The target is the tail assembly chaperone from Victivallis.

Target sequence: MAEKNIILSIGGTDFNFAVDTASYNKYVNEIKPDDKVSPSIRFARRSLTDEKQRAALDDLCDQGLAVDVAGALVEAFRPAVEIEVKNLPSGSKH

Starting nanobody, numbered sequentially along the chain: QVQLVETGGGLVQTGGSLRLSCKASGRTSTLYGAGWFRQAPGKERDFVAKIRWSDGHKTYADSVKGRFTISRDNASNMVYLLMNNLKPEDTAVYYCAAHSSLITIVGISSNYNYWGQGTQVTVSS

The two are predicted to dock like this:
Amino acid sequence: MAEKNIILSIGGTDFNFAVDTASYNKYVNEIKPDDKVSPSIRFARRSLTDEKQRAALDDLCDQGLAVDVAGALVEAFRPAVEIEVKNLPSGSKH
Amino acid sequence: QVQLVETGGGLVQTGGSLRLSCKASGRTSTLYGAGWFRQAPGKERDFVAKIRWSDGHKTYADSVKGRFTISRDNASNMVYLLMNNLKPEDTAVYYCAAHSSLITIVGISSNYNYWGQGTQVTVSS
Repeated sequence: MAEKNIILSIGGTDFNFAVDTASYNKYVNEIKPDDKVSPSIRFARRSLTDEKQRAALDDLCDQGLAVDVAGALVEAFRPAVEIEVKNLPSGSKH
Repeated sequence: QVQLVETGGGLVQTGGSLRLSCKASGRTSTLYGAGWFRQAPGKERDFVAKIRWSDGHKTYADSVKGRFTISRDNASNMVYLLMNNLKPEDTAVYYCAAHSSLITIVGISSNYNYWGQGTQVTVSS
């Protein structure tokens, strides 16, 4: 079971997380259209590796950022694959 | 509205040292951190190091720990990467990068808002 160490900079403060496949799968299976916040809080909290940061993380969740934090952890654990469509107009830079 | 300009790249022998510099200008007060990524031909941009803007806390990729040192001069808005004990596998284009987004994944290049032009580092045998 692979574990990935993830650092998120949130408002300029670095938070340390660790995510493995089982924890990621549990989050994906728990999230639903009408139940996103509670699973996101649980995922972010169980992923935090520095216990001194728990109060700060809880404050972020109270500010309504739990889904955003969980989303960043998902992205860091499973980076998006860029798929280029043949003949797609190239109007965007980068 | 932040501009980053790298200098200091070049050709160096294995075991040698090089210091990269990055000048940050513009609305630098909006930055949460700055650092370095590198890209070898045919590879993705890899995280090298980051320094937190507020207090100078440093984060390094495992592959460079103990050999590279990131630092910042607050007065000049310069970010430095001192590279010691260089190896051929350190050969890459090195990019200065900075972030101002509320949430940034420290090790992932797509999460950084500002980029320099890159400077080539070549480490020969």

All structures and effects described here are computed rather than measured, and real binding may differ.

## Design 1

If we introduce R52→A + I105→F into the nanobody, we see much looser predicted binding. In the starting design, R52 in CDR2 forms a salt bridge with target D14, while I105 in CDR3 rests against target L8, A72, E75 and A76. The variant has no reliable bound structure. Phenylalanine may fit poorly between strand and helix, but the two mutations cannot be judged separately.

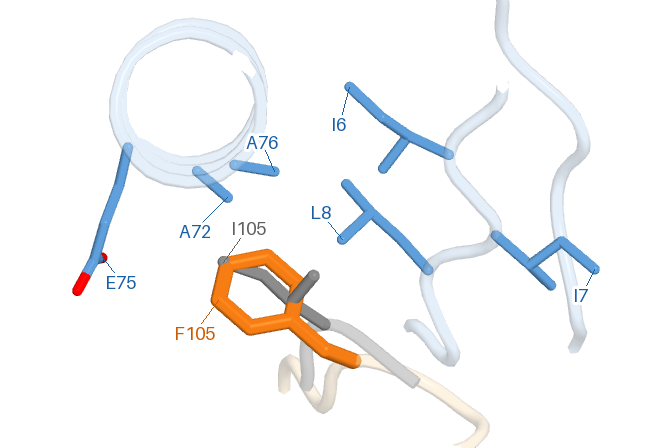
I105→F, with the old side chain gray, the new one orange, and target residues including L8, A72 and A76 blue. Dashes in these pictures mark polar contacts in a single prediction; a bond that most other predictions lack is treated as absent in the text.

## Design 2

Given Y32→L + I108→M, we expect greatly diminished binding. Y32 in CDR1 originally covers the target's G11–G12 loop, and I108 in CDR3 touches target A76. No convincing complex emerges, perhaps because leucine covers the exposed glycine backbone less well than a flat ring.

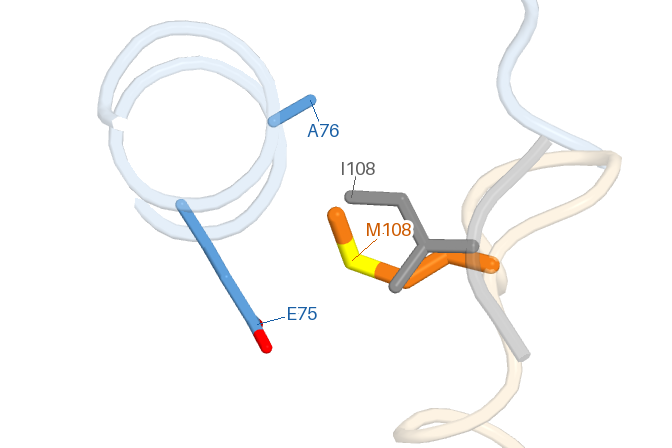
I108→M beside target E75 and A76.

## Design 3

The pair I103→T + N111→H seems to hurt predicted binding severely. These CDR3 mutations put a polar group where I103 meets target I10, D68 and V69, and replace the amide that hydrogen-bonds to target E75. Either could explain why the nanobody's placement becomes uncertain.

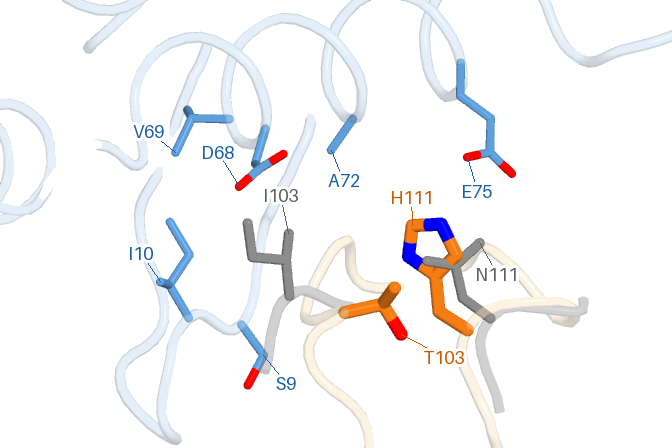
I103→T + N111→H overlaid on the earlier pose, near target I10, D68, V69 and E75.

## Design 4

For the R52→Y + T104→I variant, the prediction is this: it binds the target worse. Y52 trades the salt bridge for a hydrogen bond to target S9 and packing against S9, G12 and T13. I104 in CDR3 keeps its backbone bond to S9 and adds packing there, while nanobody K50 also bonds to S9.

Elsewhere, nanobody Y32, I105 and N111 lose contact with target G12, A72 and E75, respectively. The losses apparently outweigh the gains.

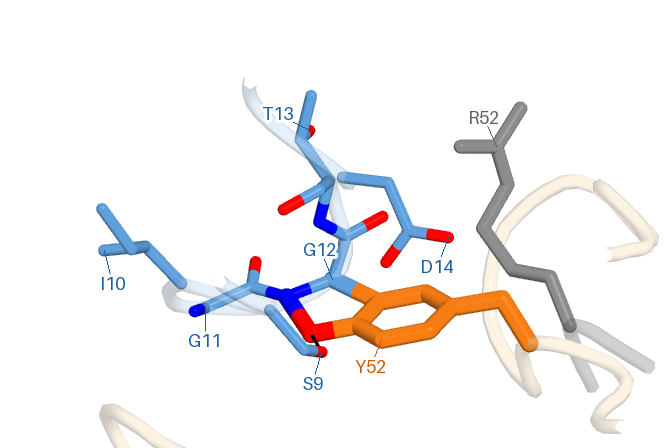
R52→Y beside target residues S9 through D14.

## Design 5

L102→Q + T104→A deserves a look, because it greatly impairs predicted binding. In CDR3, L102 and T104 form backbone hydrogen bonds with target G11 and S9, and L102 also leans on target L65. The variant cannot be placed confidently. Both new residues can still make backbone bonds, which suggests that the side chains matter too.

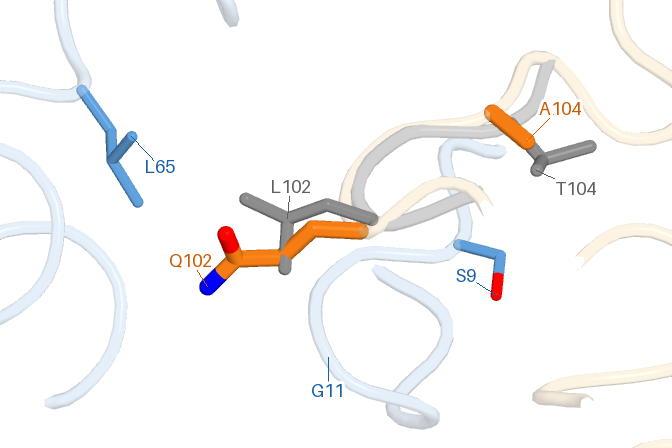
L102→Q + T104→A near target S9, G11 and L65.

## Design 6

If we make Y32→V + I105→P, modelled binding becomes much looser. Valine removes the ring over the target's glycine loop, while proline replaces a broadly packed side chain and may distort CDR3 between two backbone-bonded residues. No dependable structure shows which matters more.

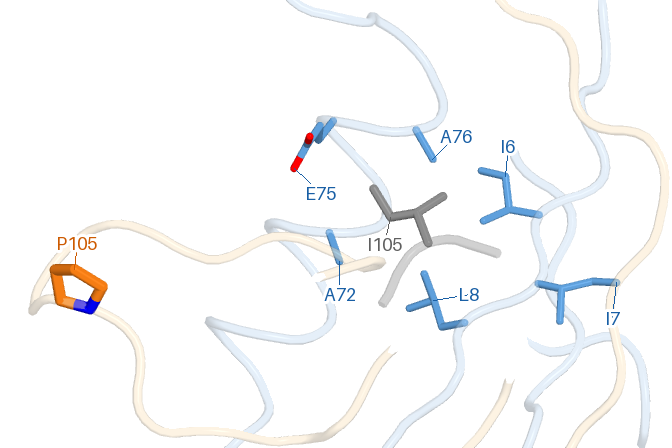
I105→P overlaid on the earlier pose, near target L8, A72, E75 and A76.

## Design 7

Given I103→Y + V106→I, expected binding is sharply diminished. V106 in CDR3 originally packs against target I7 and bonds to its backbone. Isoleucine adds little bulk there, whereas tyrosine may crowd the site beside target I10 and V69. This remains a guess, since the bound arrangement is unresolved.

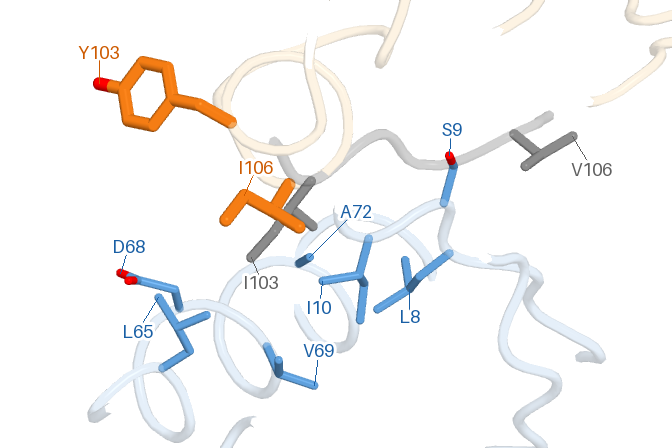
I103→Y + V106→I overlaid on the earlier pose, near target I10, L65, D68 and V69.

## Design 8

The pair A34→M + H99→F seems to help predicted binding greatly. H99 in CDR3 only grazes target S9, whereas the more hydrophobic F99 packs against this strand residue. Position 34 in CDR1 makes no persistent target contact before or after, although methionine might support the loops from within. Neither mutation can take sole credit, and both are carried forward in the new running best.

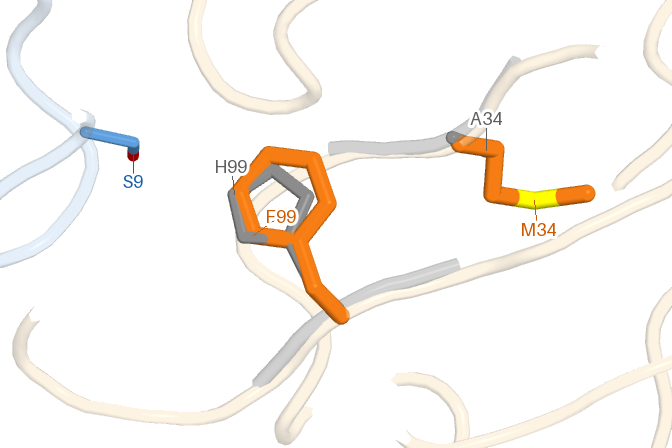
A34→M + H99→F with target S9.

## Design 9

For G56→D + S101→G, the prediction is that the nanobody binds far worse. Neither G56 in CDR2 nor S101 in CDR3 steadily touches the target, so contacts do not explain the loss of a credible complex. Removing or adding glycine may change loop conformation.

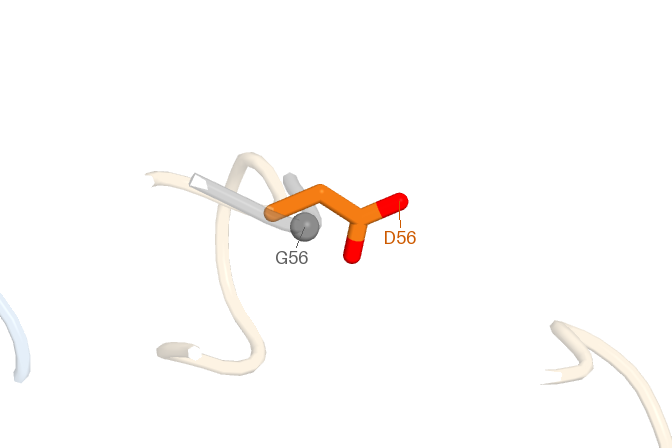
G56→D, with no target residue close enough to draw.

## Design 10

Y32→W + I108→S merits attention, because it strongly impairs modelled binding. Tryptophan enlarges the ring over target G11 and G12, and serine removes the hydrophobic group beside target A76. No trustworthy pose results, so keeping position 32 aromatic is not enough in this pairing.

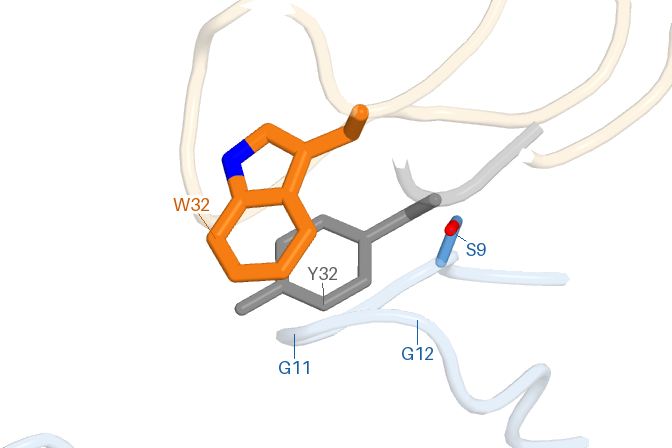
Y32→W near target S9, G11 and G12.

## Design 11

If we introduce G56→D + S109→A, we see far looser predicted binding. Like G56, S109 in CDR3 has no lasting target contact, yet the complex becomes uncertain. Two poor designs now share G56→D, which casts suspicion on it without isolating it.

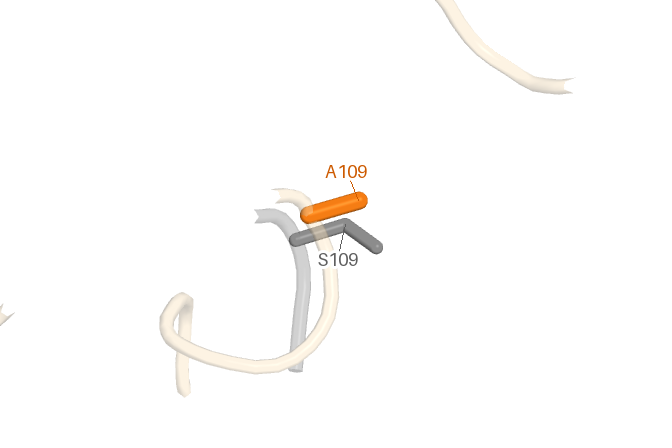
S109→A, with no target residue near enough to show.

## Design 12

Given Y32→R + F99→H, we expect much diminished binding. A flexible, charged side chain replaces the ring on the target's glycine loop, and the phenylalanine against target S9 reverts to histidine. Both changes may weaken packing, although the new contacts cannot be assigned.

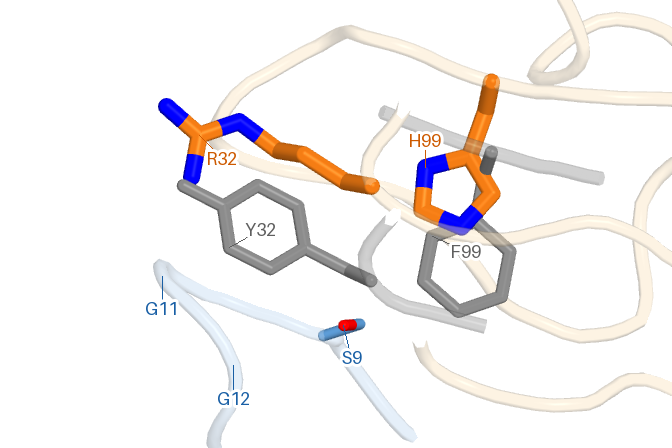
Y32→R + F99→H near target S9, G11 and G12.

## Design 13

The pair S54→V + H57→W appears to hurt computed binding badly. In the running best, these CDR2 residues merely brush target G12 and D14. The variant finds no well-defined position, possibly because this edge of the interface tolerates little extra bulk.

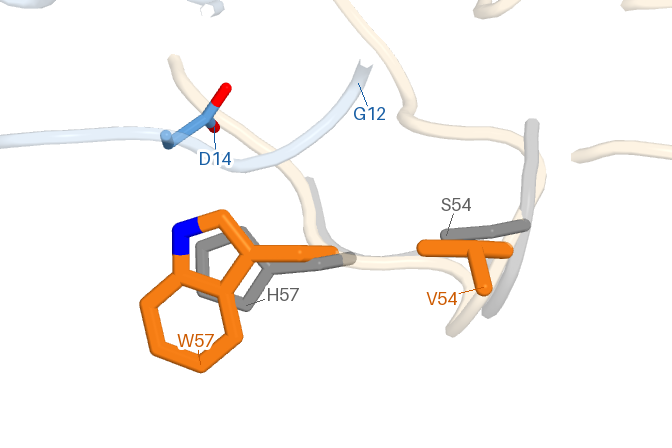
S54→V + H57→W overlaid on the earlier pose, near target G12 and D14.

## Design 14

The forecast for T104→K + I105→A is this: it binds the target much worse. Lysine brings a charge to the residue paired with target S9, and alanine removes most of the side chain spanning target L8 and the helix. Lost packing plausibly contributes to the absence of a reliable complex.

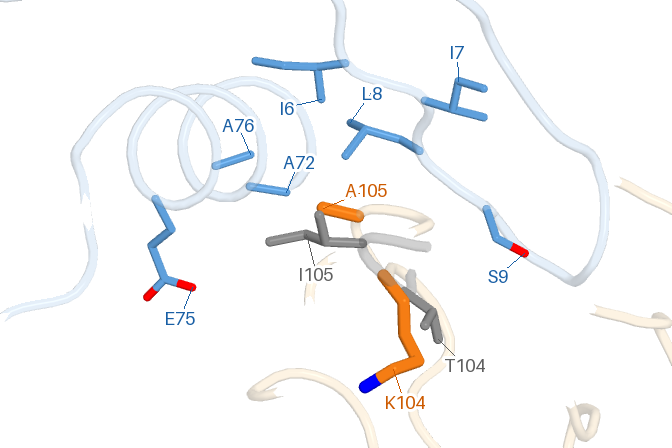
T104→K + I105→A near target L8, S9, A72, E75 and A76.

## Design 15

R52→K + T104→S is instructive, because it severely impairs predicted binding. In principle, lysine could preserve the salt bridge to target D14, and serine the backbone bond to target S9. The placement nevertheless becomes doubtful, and the earlier contacts offer no clear explanation.

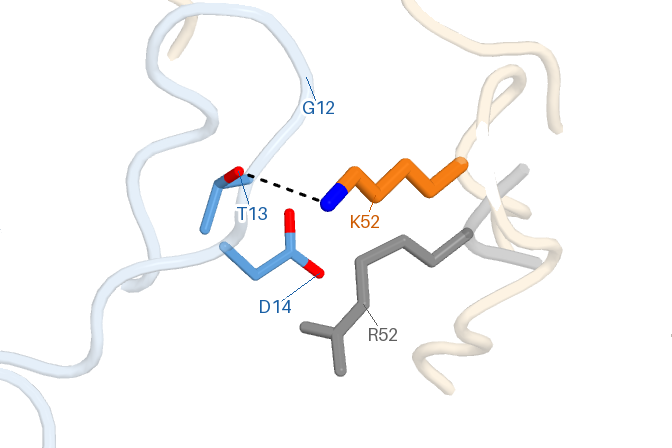
R52→K beside target G12, T13 and D14.

## Design 16

If we make L102→G + I105→F, computed binding loosens greatly. Glycine removes the side chain touching target L65 and may make CDR3 more flexible, while phenylalanine again adds bulk between the target's strand and helix. Either could account for the lack of a settled pose.

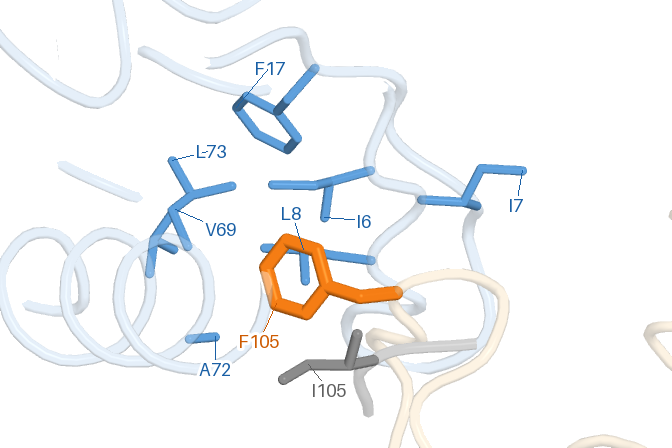
I105→F overlaid on the earlier pose, near target L8, F17, V69, A72 and L73.

## Design 17

Given T30→I + R52→N, we expect improved binding. In place of arginine's salt bridge, N52 hydrogen-bonds to target D14 and the backbone of target G12, suggesting that a short, neutral amide suits this loop. Position 30 in CDR1 has no steady target contact in either form, and nanobody I108 loses its contact with target A76. The contacts point toward N52, but I30 may contribute indirectly. Both mutations join the running best.

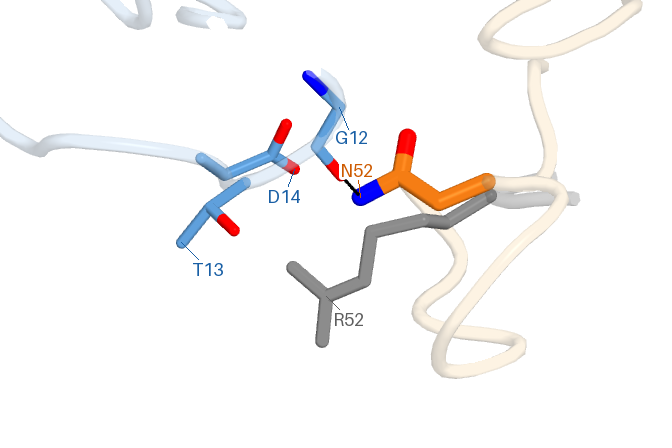
R52→N beside target G12, T13 and D14.

## Design 18

The pair Y32→R + F99→L seems to hurt predicted binding greatly. R32 still touches target G11 but loses G12, and L99 no longer holds against target S9. Nanobody N111 also loses its hydrogen bond to target E75. The aromatic rings appear to provide coverage that these replacements lack.

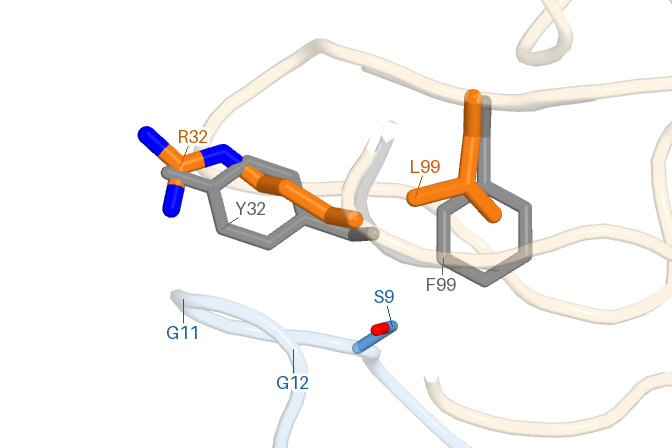
Y32→R + F99→L near target S9, G11 and G12.

## Design 19

L102→M + T104→F is worth examining, because it sharply impairs modelled binding. Both positions originally bond to the target's backbone, at G11 and S9, and the variant has no convincing bound arrangement. Methionine may fit target L65 less well, or the ring at 104 may crowd the paired backbones.

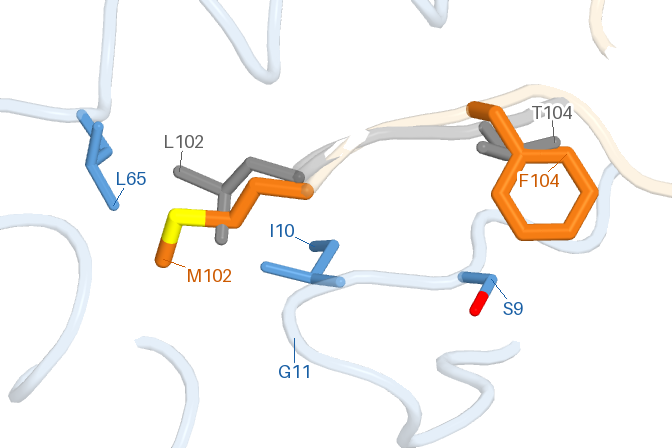
L102→M + T104→F near target S9, I10, G11 and L65.

## What the target favors

The best design overall is design 17, which carries T30→I + A34→M + R52→N + H99→F. It has a confidently modelled interface and is predicted to bind far better than the starting nanobody.

Final sequence: QVQLVETGGGLVQTGGSLRLSCKASGRTSILYGMGWFRQAPGKERDFVAKINWSDGHKTYADSVKGRFTISRDNASNMVYLLMNNLKPEDTAVYYCAAFSSLITIVGISSNYNYWGQGTQVTVSS

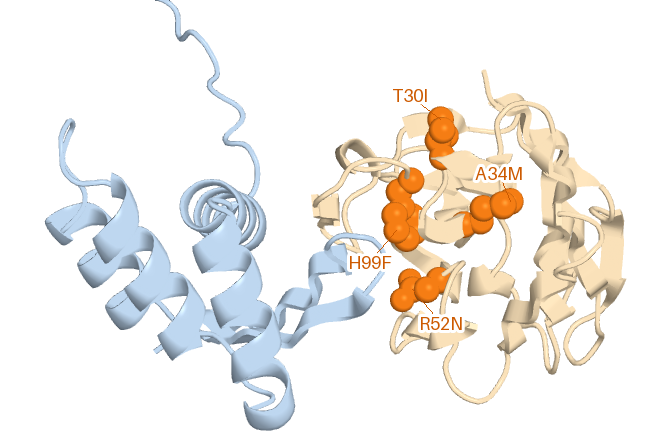
The final complex, with the target pale blue, the nanobody pale orange and the mutated side chains as orange spheres.

The predictions favor a CDR3 that runs along the target's strand, with backbone hydrogen bonds from L102, T104 and V106 to target G11, S9 and I7. Branched aliphatic side chains supply the packing: L102 against target L65, I103 against target I10, D68 and V69, and I105 between target L8 and the helix.

Around this core, they favor aromatic Y32 over the target's glycine loop and F99 against target S9. The nanobody's polar anchors are K50, which pairs its charge with target D14, and the amides N52 and N111, which reach target G12 and D14, and E75, respectively. M34 and I30 accompany the gains, but their own contributions are unknown.

The predictions disfavor shrinking, enlarging or adding polarity to nanobody positions 102–105, replacing the rings at 32 and 99, adding bulk at 54 and 57, and putting aspartate at 56. Because every mutation comes with a partner, these cautions apply more firmly to the pairs tested than to any single residue.